# Side-chain swaps in a minibinder against an HTH-like domain

The target is an HTH-like (helix-turn-helix-like) domain-containing protein from Pseudomonadota, and the sequence used here may be a single domain of it. Its binding site combines a helical surface with an adjoining strand, and presents both hydrophobic and charged side chains.

Target sequence: MNEEQAAQILRESYNEAAARREQALSIHLFGIRYAGELAALSIPEILAKAGIPASYGTEIRKGMKLAQHVVLRD

The binder has 75 residues and meets this site with its first strand and two helices.

Starting binder sequence: SPKRRRIEVLVIGERPLREALARQGAIAQADRRAAGINDPGVPPSEAEIDAFVEGEILDLARRLPNVRIEEEDLQ

This is the structural model for those sequences.
Amino acid sequence: MNEEQAAQILRESYNEAAARREQALSIHLFGIRYAGELAALSIPEILAKAGIPASYGTEIRKGMKLAQHVVLRD
Amino acid sequence: SPKRRRIEVLVIGERPLREALARQGAIAQADRRAAGINDPGVPPSEAEIDAFVEGEILDLARRLPNVRIEEEDLQ
């Protein structure tokens, strides 16, 4: 996964969550789900490509740290 | 000796995780709305992020049936 692919995934999740006013939650979950791949990517670039404010980088990093203790079961 | 909680890895489905994180998601959502006018974008330190993660994992552990919390002495 590269920054453009990650930004597409994030943008779709963020936009879907907007109707419920859950954009921040969607970013926490994105960080949890993709933490391993995000470790090698530029978070600022992902946010810029997704059209999401740069301050949300904090919420991605929170999710990535939580992933050290969470395994999502599908 | 001082004690520190050690949390094992949580195995969880997406819906229960969303429910467990709902409070923190709402707080972050409200903070972003309030900060959007004047948010300078200063990132938190790693220690602040670690404190957030530890707090959230403990909250998740209290609400989820699959979680074990073990105390570990800091020797």
């Amino acid at each position: 996964m590269n920054e453009e692919q990650a930004a597409q995934i994030l943008r779709e999740s963020y936009n879907e969550a907007a109707a419920r006013r859950e954009q921040a939650l969607s970013i926490h979950l994105f960080g949890i789900r993709y933490a391993g791949e995000l470790a090698a990517l530029s978070i600022p670039e992902i946010l810029a490509k997704a059209g999401i404010p740069a301050s949300y980088g904090t919420e991605i990093r929170k999710g990535m740290k939580l992933a050290q203790h969470v395994v999502l079961r599908d | 000796s001082p004690k520190r909680r050690r949390i094992e890895v949580l195995v969880i489905g997406e819906r229960p995780l969303r429910e467990a994180l709902a409070r923190q998601g709402a707080i972050a959502q409200a903070d972003r709305r309030a900060a959007g006018i004047n948010d300078p974008g200063v990132p938190p330190s790693e220690a602040e992020i670690d404190a957030f993660v530890e707090g959230e994992i403990l909250d998740l552990a209290r609400r989820l049936p699959n979680v074990r919390i073990e105390e570990e002495d800091l020797q």

The structures and the effect of every swap are computed predictions, not measurements. Each mutant is made from the running best and compared with it.

## 1. L10I

Binder L10 lies in the first strand, where its backbone hydrogen-bonds to target H69 and V71. With L10I, predicted binding rises, and the mutant becomes the running best.

I10 keeps those bonds, and binder F52 gains contact with target L66. Isoleucine branches close to the backbone and favors strands, so it may steady this segment.

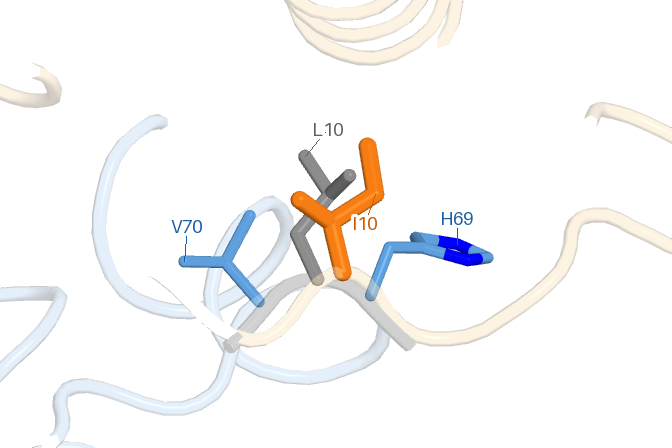
L10I beside target H69 and V70, with the old side chain gray, the new one orange and target residues blue. These views use one predicted model apiece and draw its polar contacts as dashes; the discussion ignores those that don't recur across predictions.

## 2. I12E

Farther along the strand, binder I12 pairs its backbone with target V71 and R73. According to the model, I12E increases binding, and the swap is carried forward.

E12 lies against target R73 and forms a salt bridge with it, a likely source of the gain. The strand also seems to shift: binder I10 loses its backbone bonds, while binder R6, I7 and E8 engage target Q68, H69 and V71, respectively.

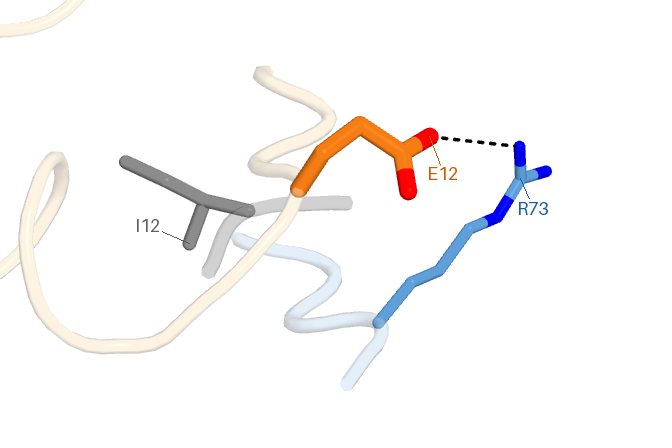
I12E near target R73, with the old binder laid onto the new pose.

## 3. E12A

Binder E12 holds the salt bridge to target R73. Once E12A is introduced, the design is predicted to be a far weaker binder, so glutamate stays.

A12 returns to backbone pairing with target V71 and R73, and binder L21 loses contact with target L25 and L29. Both alanine and isoleucine trail glutamate, which suggests that negative charge matters here.

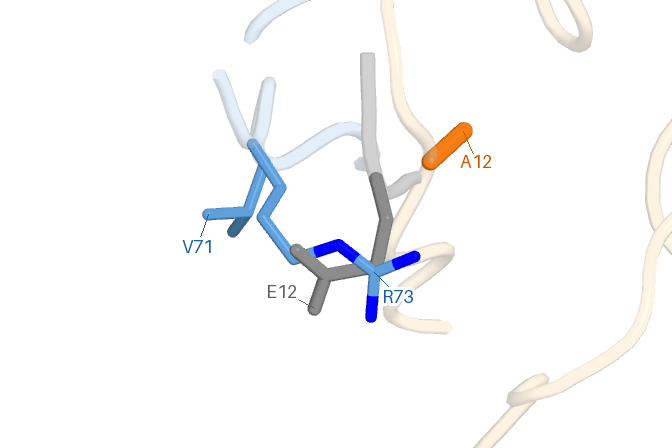
E12A with target V71 and R73.

## 4. L17M

In the binder's first helix, L17 nestles among target L29, I32, V70 and L72. Carrying L17M, the binder forms a modelled interaction weaker than that of the running best, and leucine is retained.

Methionine reaches the same residues, so the contacts do not explain the loss. Its more flexible chain may cost more to hold in place.

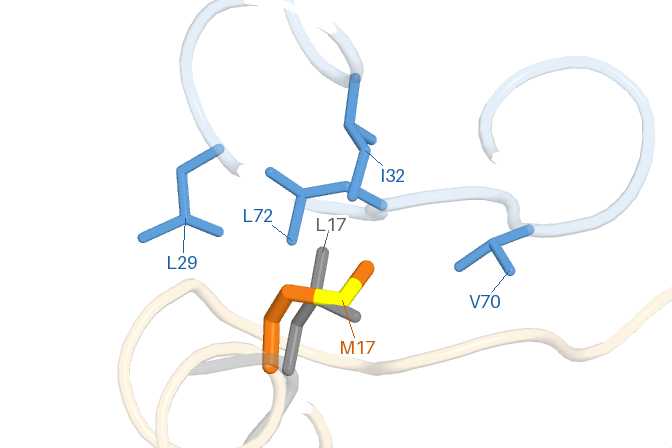
L17M among target L29, I32, V70 and L72.

## 5. D50I

Binder D50, in the second helix, forms a salt bridge with target K65. When D50I is tried, predicted binding drops sharply, and the swap is discarded.

The model cannot place this mutant reliably, leaving its contacts unknown. A plausible cause is that isoleucine offers the lysine no countercharge.

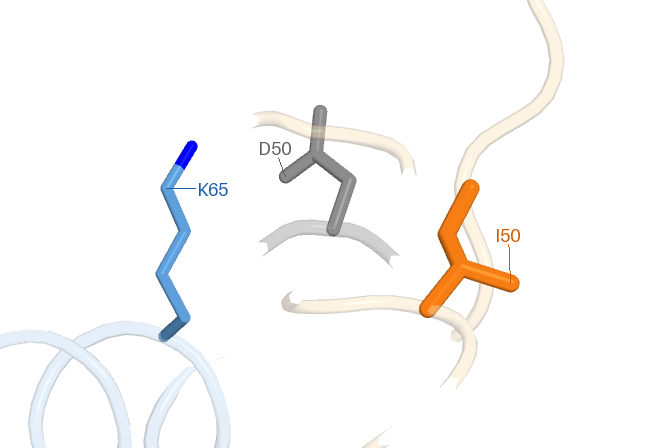
D50I near target K65, with the mutant laid onto the earlier design's pose.

## 6. I10K

In the running best, binder I10 rests against target R73. The model indicates that I10K greatly decreases binding, so isoleucine remains.

No dependable bound arrangement emerges. Lysine would bring a positive charge close to the arginine, a likely source of repulsion that both leucine and isoleucine avoid.

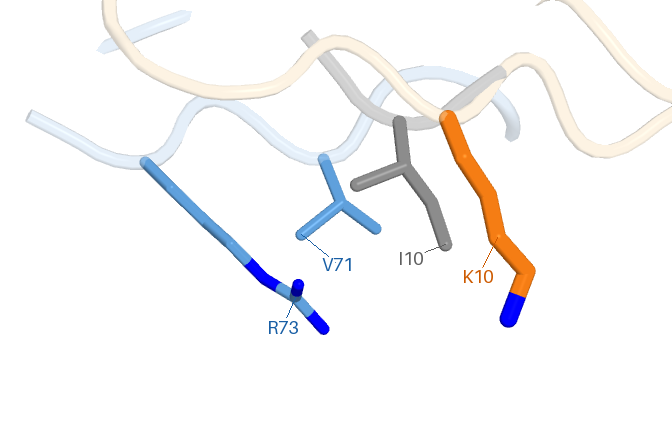
I10K near target V71 and R73, with the mutant laid onto the earlier design's pose.

## 7. D50E

D50E lengthens the binder side chain that pairs with target K65. With this swap in place, the binder is expected to be neither tighter nor weaker, and D50 is kept.

E50 preserves the salt bridge. Set beside D50I, this suggests that charge matters more here than exact length.

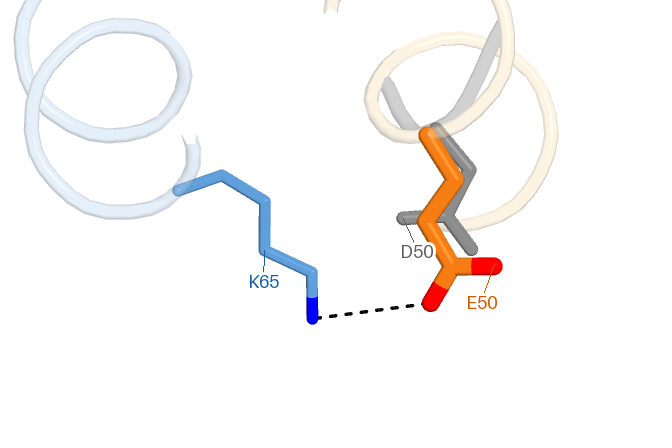
D50E with target K65.

## 8. E8I

Binder E8 sits in the first strand against target V71. Carrying E8I, the binder forms a stronger predicted interaction than the running best, and takes its place.

I8 leans on target H69 instead. Elsewhere, binder R18 no longer lies close to the like-charged target R20, and binder I57 loses contact with target L66. A nonpolar, strand-favoring side chain probably suits this stretch better than an acid.

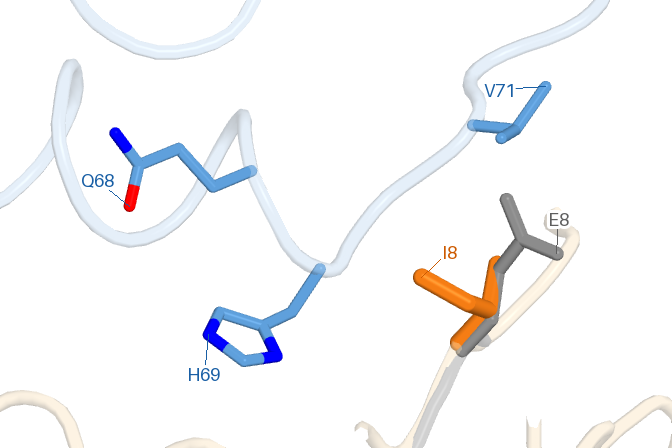
E8I with target Q68, H69 and V71.

## 9. R32V

Binder R32, in the first helix, hydrogen-bonds to target S55 and T58, touches Y56 and forms a salt bridge with E59. With R32V, computed binding holds about steady, and arginine stays.

V32 keeps only the Y56 contact. The lost polar bonds may be worth little on balance, since water can satisfy the same groups, or new contacts, such as binder I49 with target R61, may compensate.

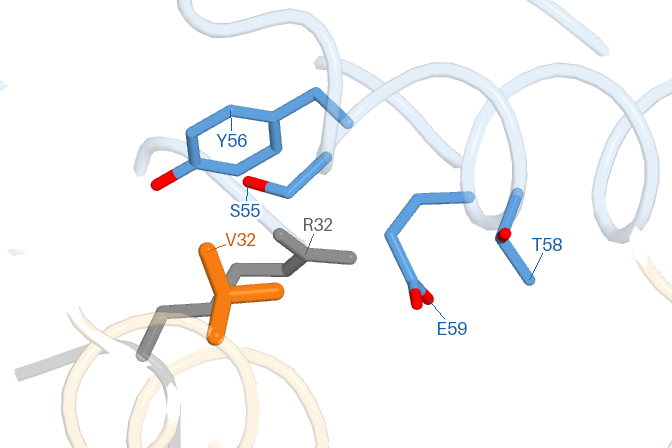
R32V with target S55, Y56, T58 and E59.

## 10. I37L

Binder I37 lies in a loop and only grazes target P53. According to the model, I37L leaves binding essentially unaffected, and it is not adopted.

L37 has no consistent contact with the target. Exchanging similar side chains at the rim probably disturbs little.

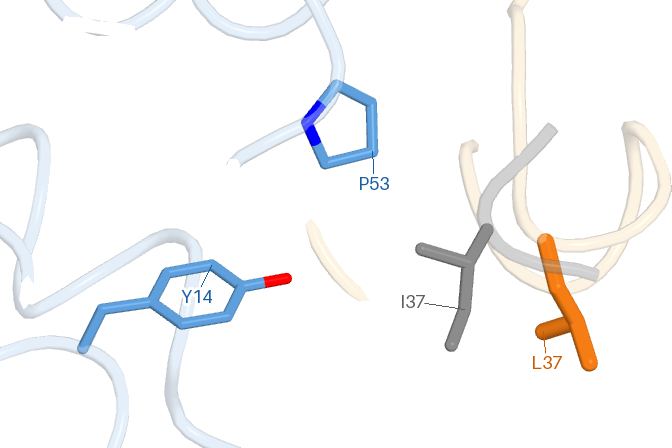
I37L with target Y14 and P53.

## 11. D39Y

In the same loop, binder D39 makes marginal contact with target S55. Once D39Y is introduced, the binder becomes far weaker in the prediction, so aspartate is retained.

Y39 also just brushes S55, so the local contacts do not explain the drop. Binder P40 loses contact with target S55, and binder L17 with target L72, hinting that tyrosine alters the loop and how the binder sits.

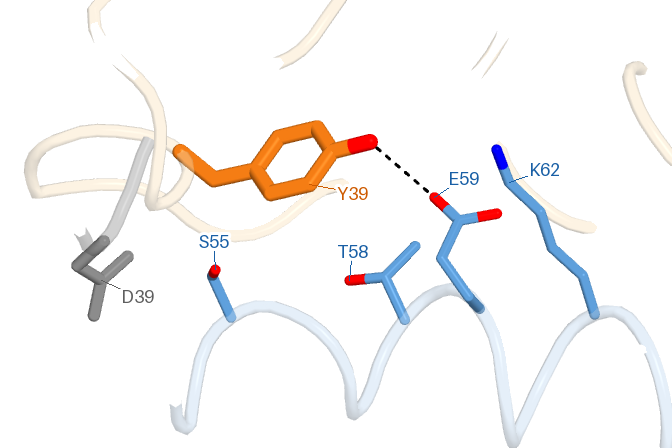
D39Y near target S55, T58, E59 and K62, with the old binder laid onto the new pose.

## 12. E56V

Binder E56, in the second helix, lies against target L66. Carrying E56V, the binder forms a modelled interaction far stronger than that of the running best, and the swap is carried forward.

V56 meets the same leucine, and likely benefits from covering a hydrophobic surface without burying a charge. The binder's first helix also adjusts: R18 gains a salt bridge to target E22 while again nearing target R20, L21 reaches target H28, and Q29 loses contacts with target R21 and Q23.

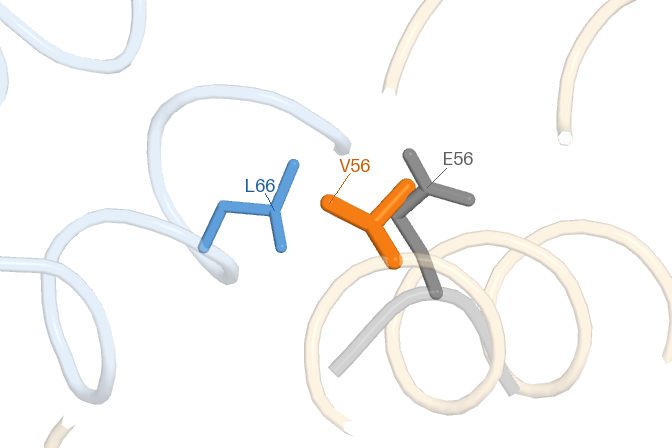
E56V with target L66.

## 13. P43H

Binder P43, a loop residue ahead of the second helix, scarcely reaches target T58. When P43H is tried, predicted binding stays about level, and proline is kept.

H43 settles against target S55, while binder R18 loses contact with target L25. These changes may cancel, or both may be minor.

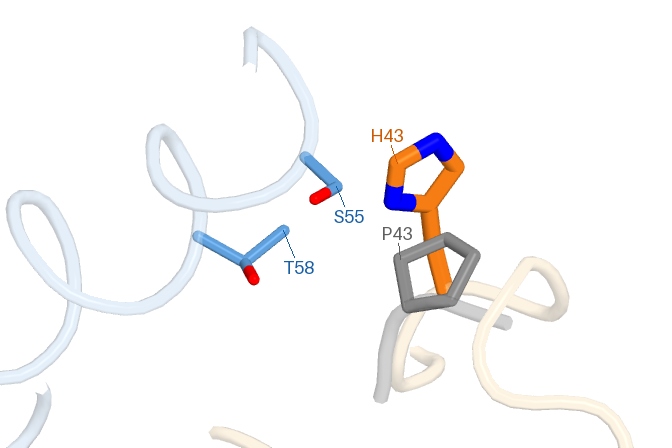
P43H with target S55 and T58.

## 14. I57V

Binder I57 contacts target H69 from the second helix. The model finds that I57V leaves binding about the same, so the running best stands.

Valine still reaches H69, suggesting that the extra carbon of isoleucine adds little.

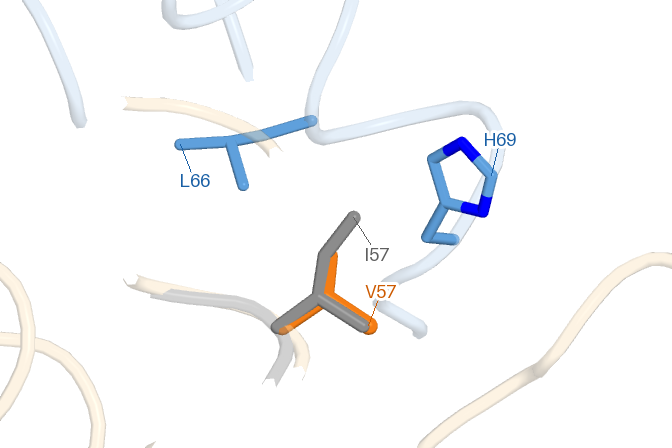
I57V with target L66 and H69.

## 15. R18D

From the first helix, binder R18 touches target L25 and L29 and pairs with E22, but also sits near the positive R20. After R18D, the design is predicted to bind about as tightly as before, and arginine stays.

D18 keeps the L25 contact but now faces a like charge in E22, which pairs with binder R15 instead. Binder L17 loses contact with target L29, V70 and L72. With both charges nearby on the target, reversing this one may simply trade advantages.

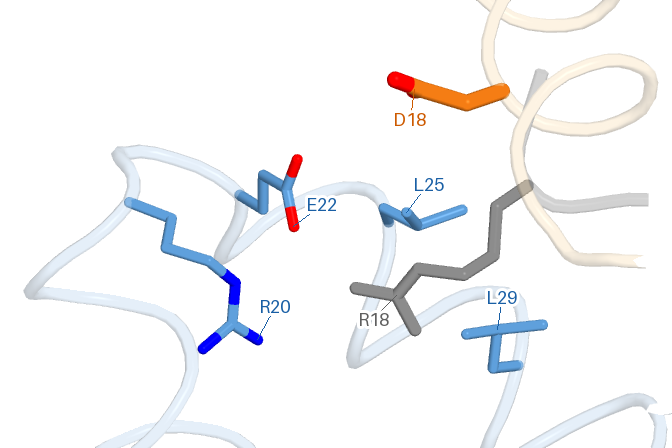
R18D with target R20, E22, L25 and L29.

## 16. E12D

Binder E12 both lies along target R73 and pairs with its charge. Carrying E12D, the binder forms a computed interaction that roughly matches the running best, which keeps glutamate.

The shorter D12 gives up the packing but retains the salt bridge. Together with the isoleucine and alanine results, this points to charge as the main requirement.

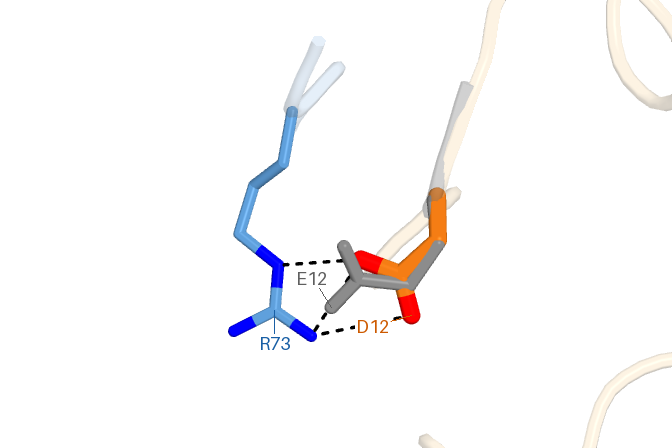
E12D with target R73.

## 17. F52M

In the second helix, binder F52 touches target H28 and K62. With F52M, binding drops in the model, and phenylalanine is retained.

M52 reaches only K62, and binder L17 loses contact with target L29 and V70. The broad, rigid ring probably spans this surface better than a flexible chain.

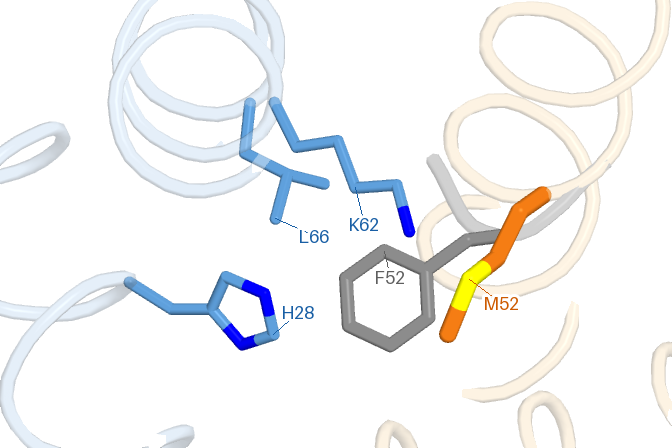
F52M with target H28, K62 and L66.

## What the target wants from a binder

The best design overall is mutant 12, which carries E8I, L10I, I12E and E56V. It is predicted to bind far better than the start, and its interface is modelled with confidence.

Final binder sequence: SPKRRRIIVIVEGERPLREALARQGAIAQADRRAAGINDPGVPPSEAEIDAFVEGVILDLARRLPNVRIEEEDLQ

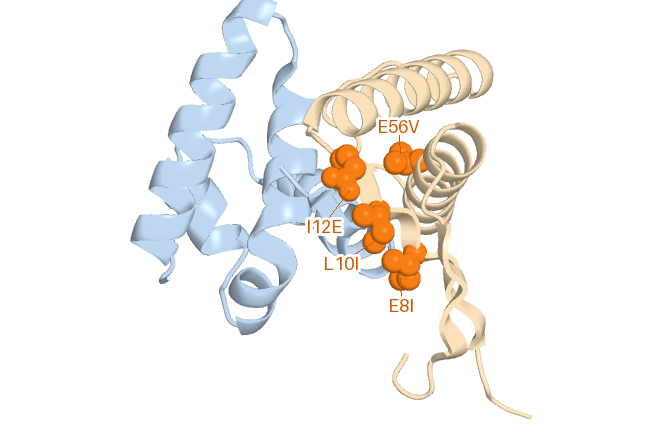
The whole final complex, with the target pale blue, the binder pale orange and side chains that differ from the start as orange spheres.

The predictions favor a binder strand that pairs, through the backbones of V9, V11 and G13, with target H69, V71 and R73. Isoleucine is the best residue tried at binder positions 8 and 10.

On the binder's helices, they favor well-fitted hydrophobic side chains: leucine at 17 in the patch around target L29 and L72, phenylalanine at 52 against target H28 and K62, and especially valine at 56 against target L66. They also favor acids at binder positions 12 and 50, opposite target R73 and K65, where either aspartate or glutamate serves.

Binder positions 18, 32, 37, 43 and 57 tolerate the swaps tried. The predictions argue against removing either acid, placing lysine at 10 or tyrosine at 39, leaving glutamate at 8 or 56, and substituting methionine at 17 or 52.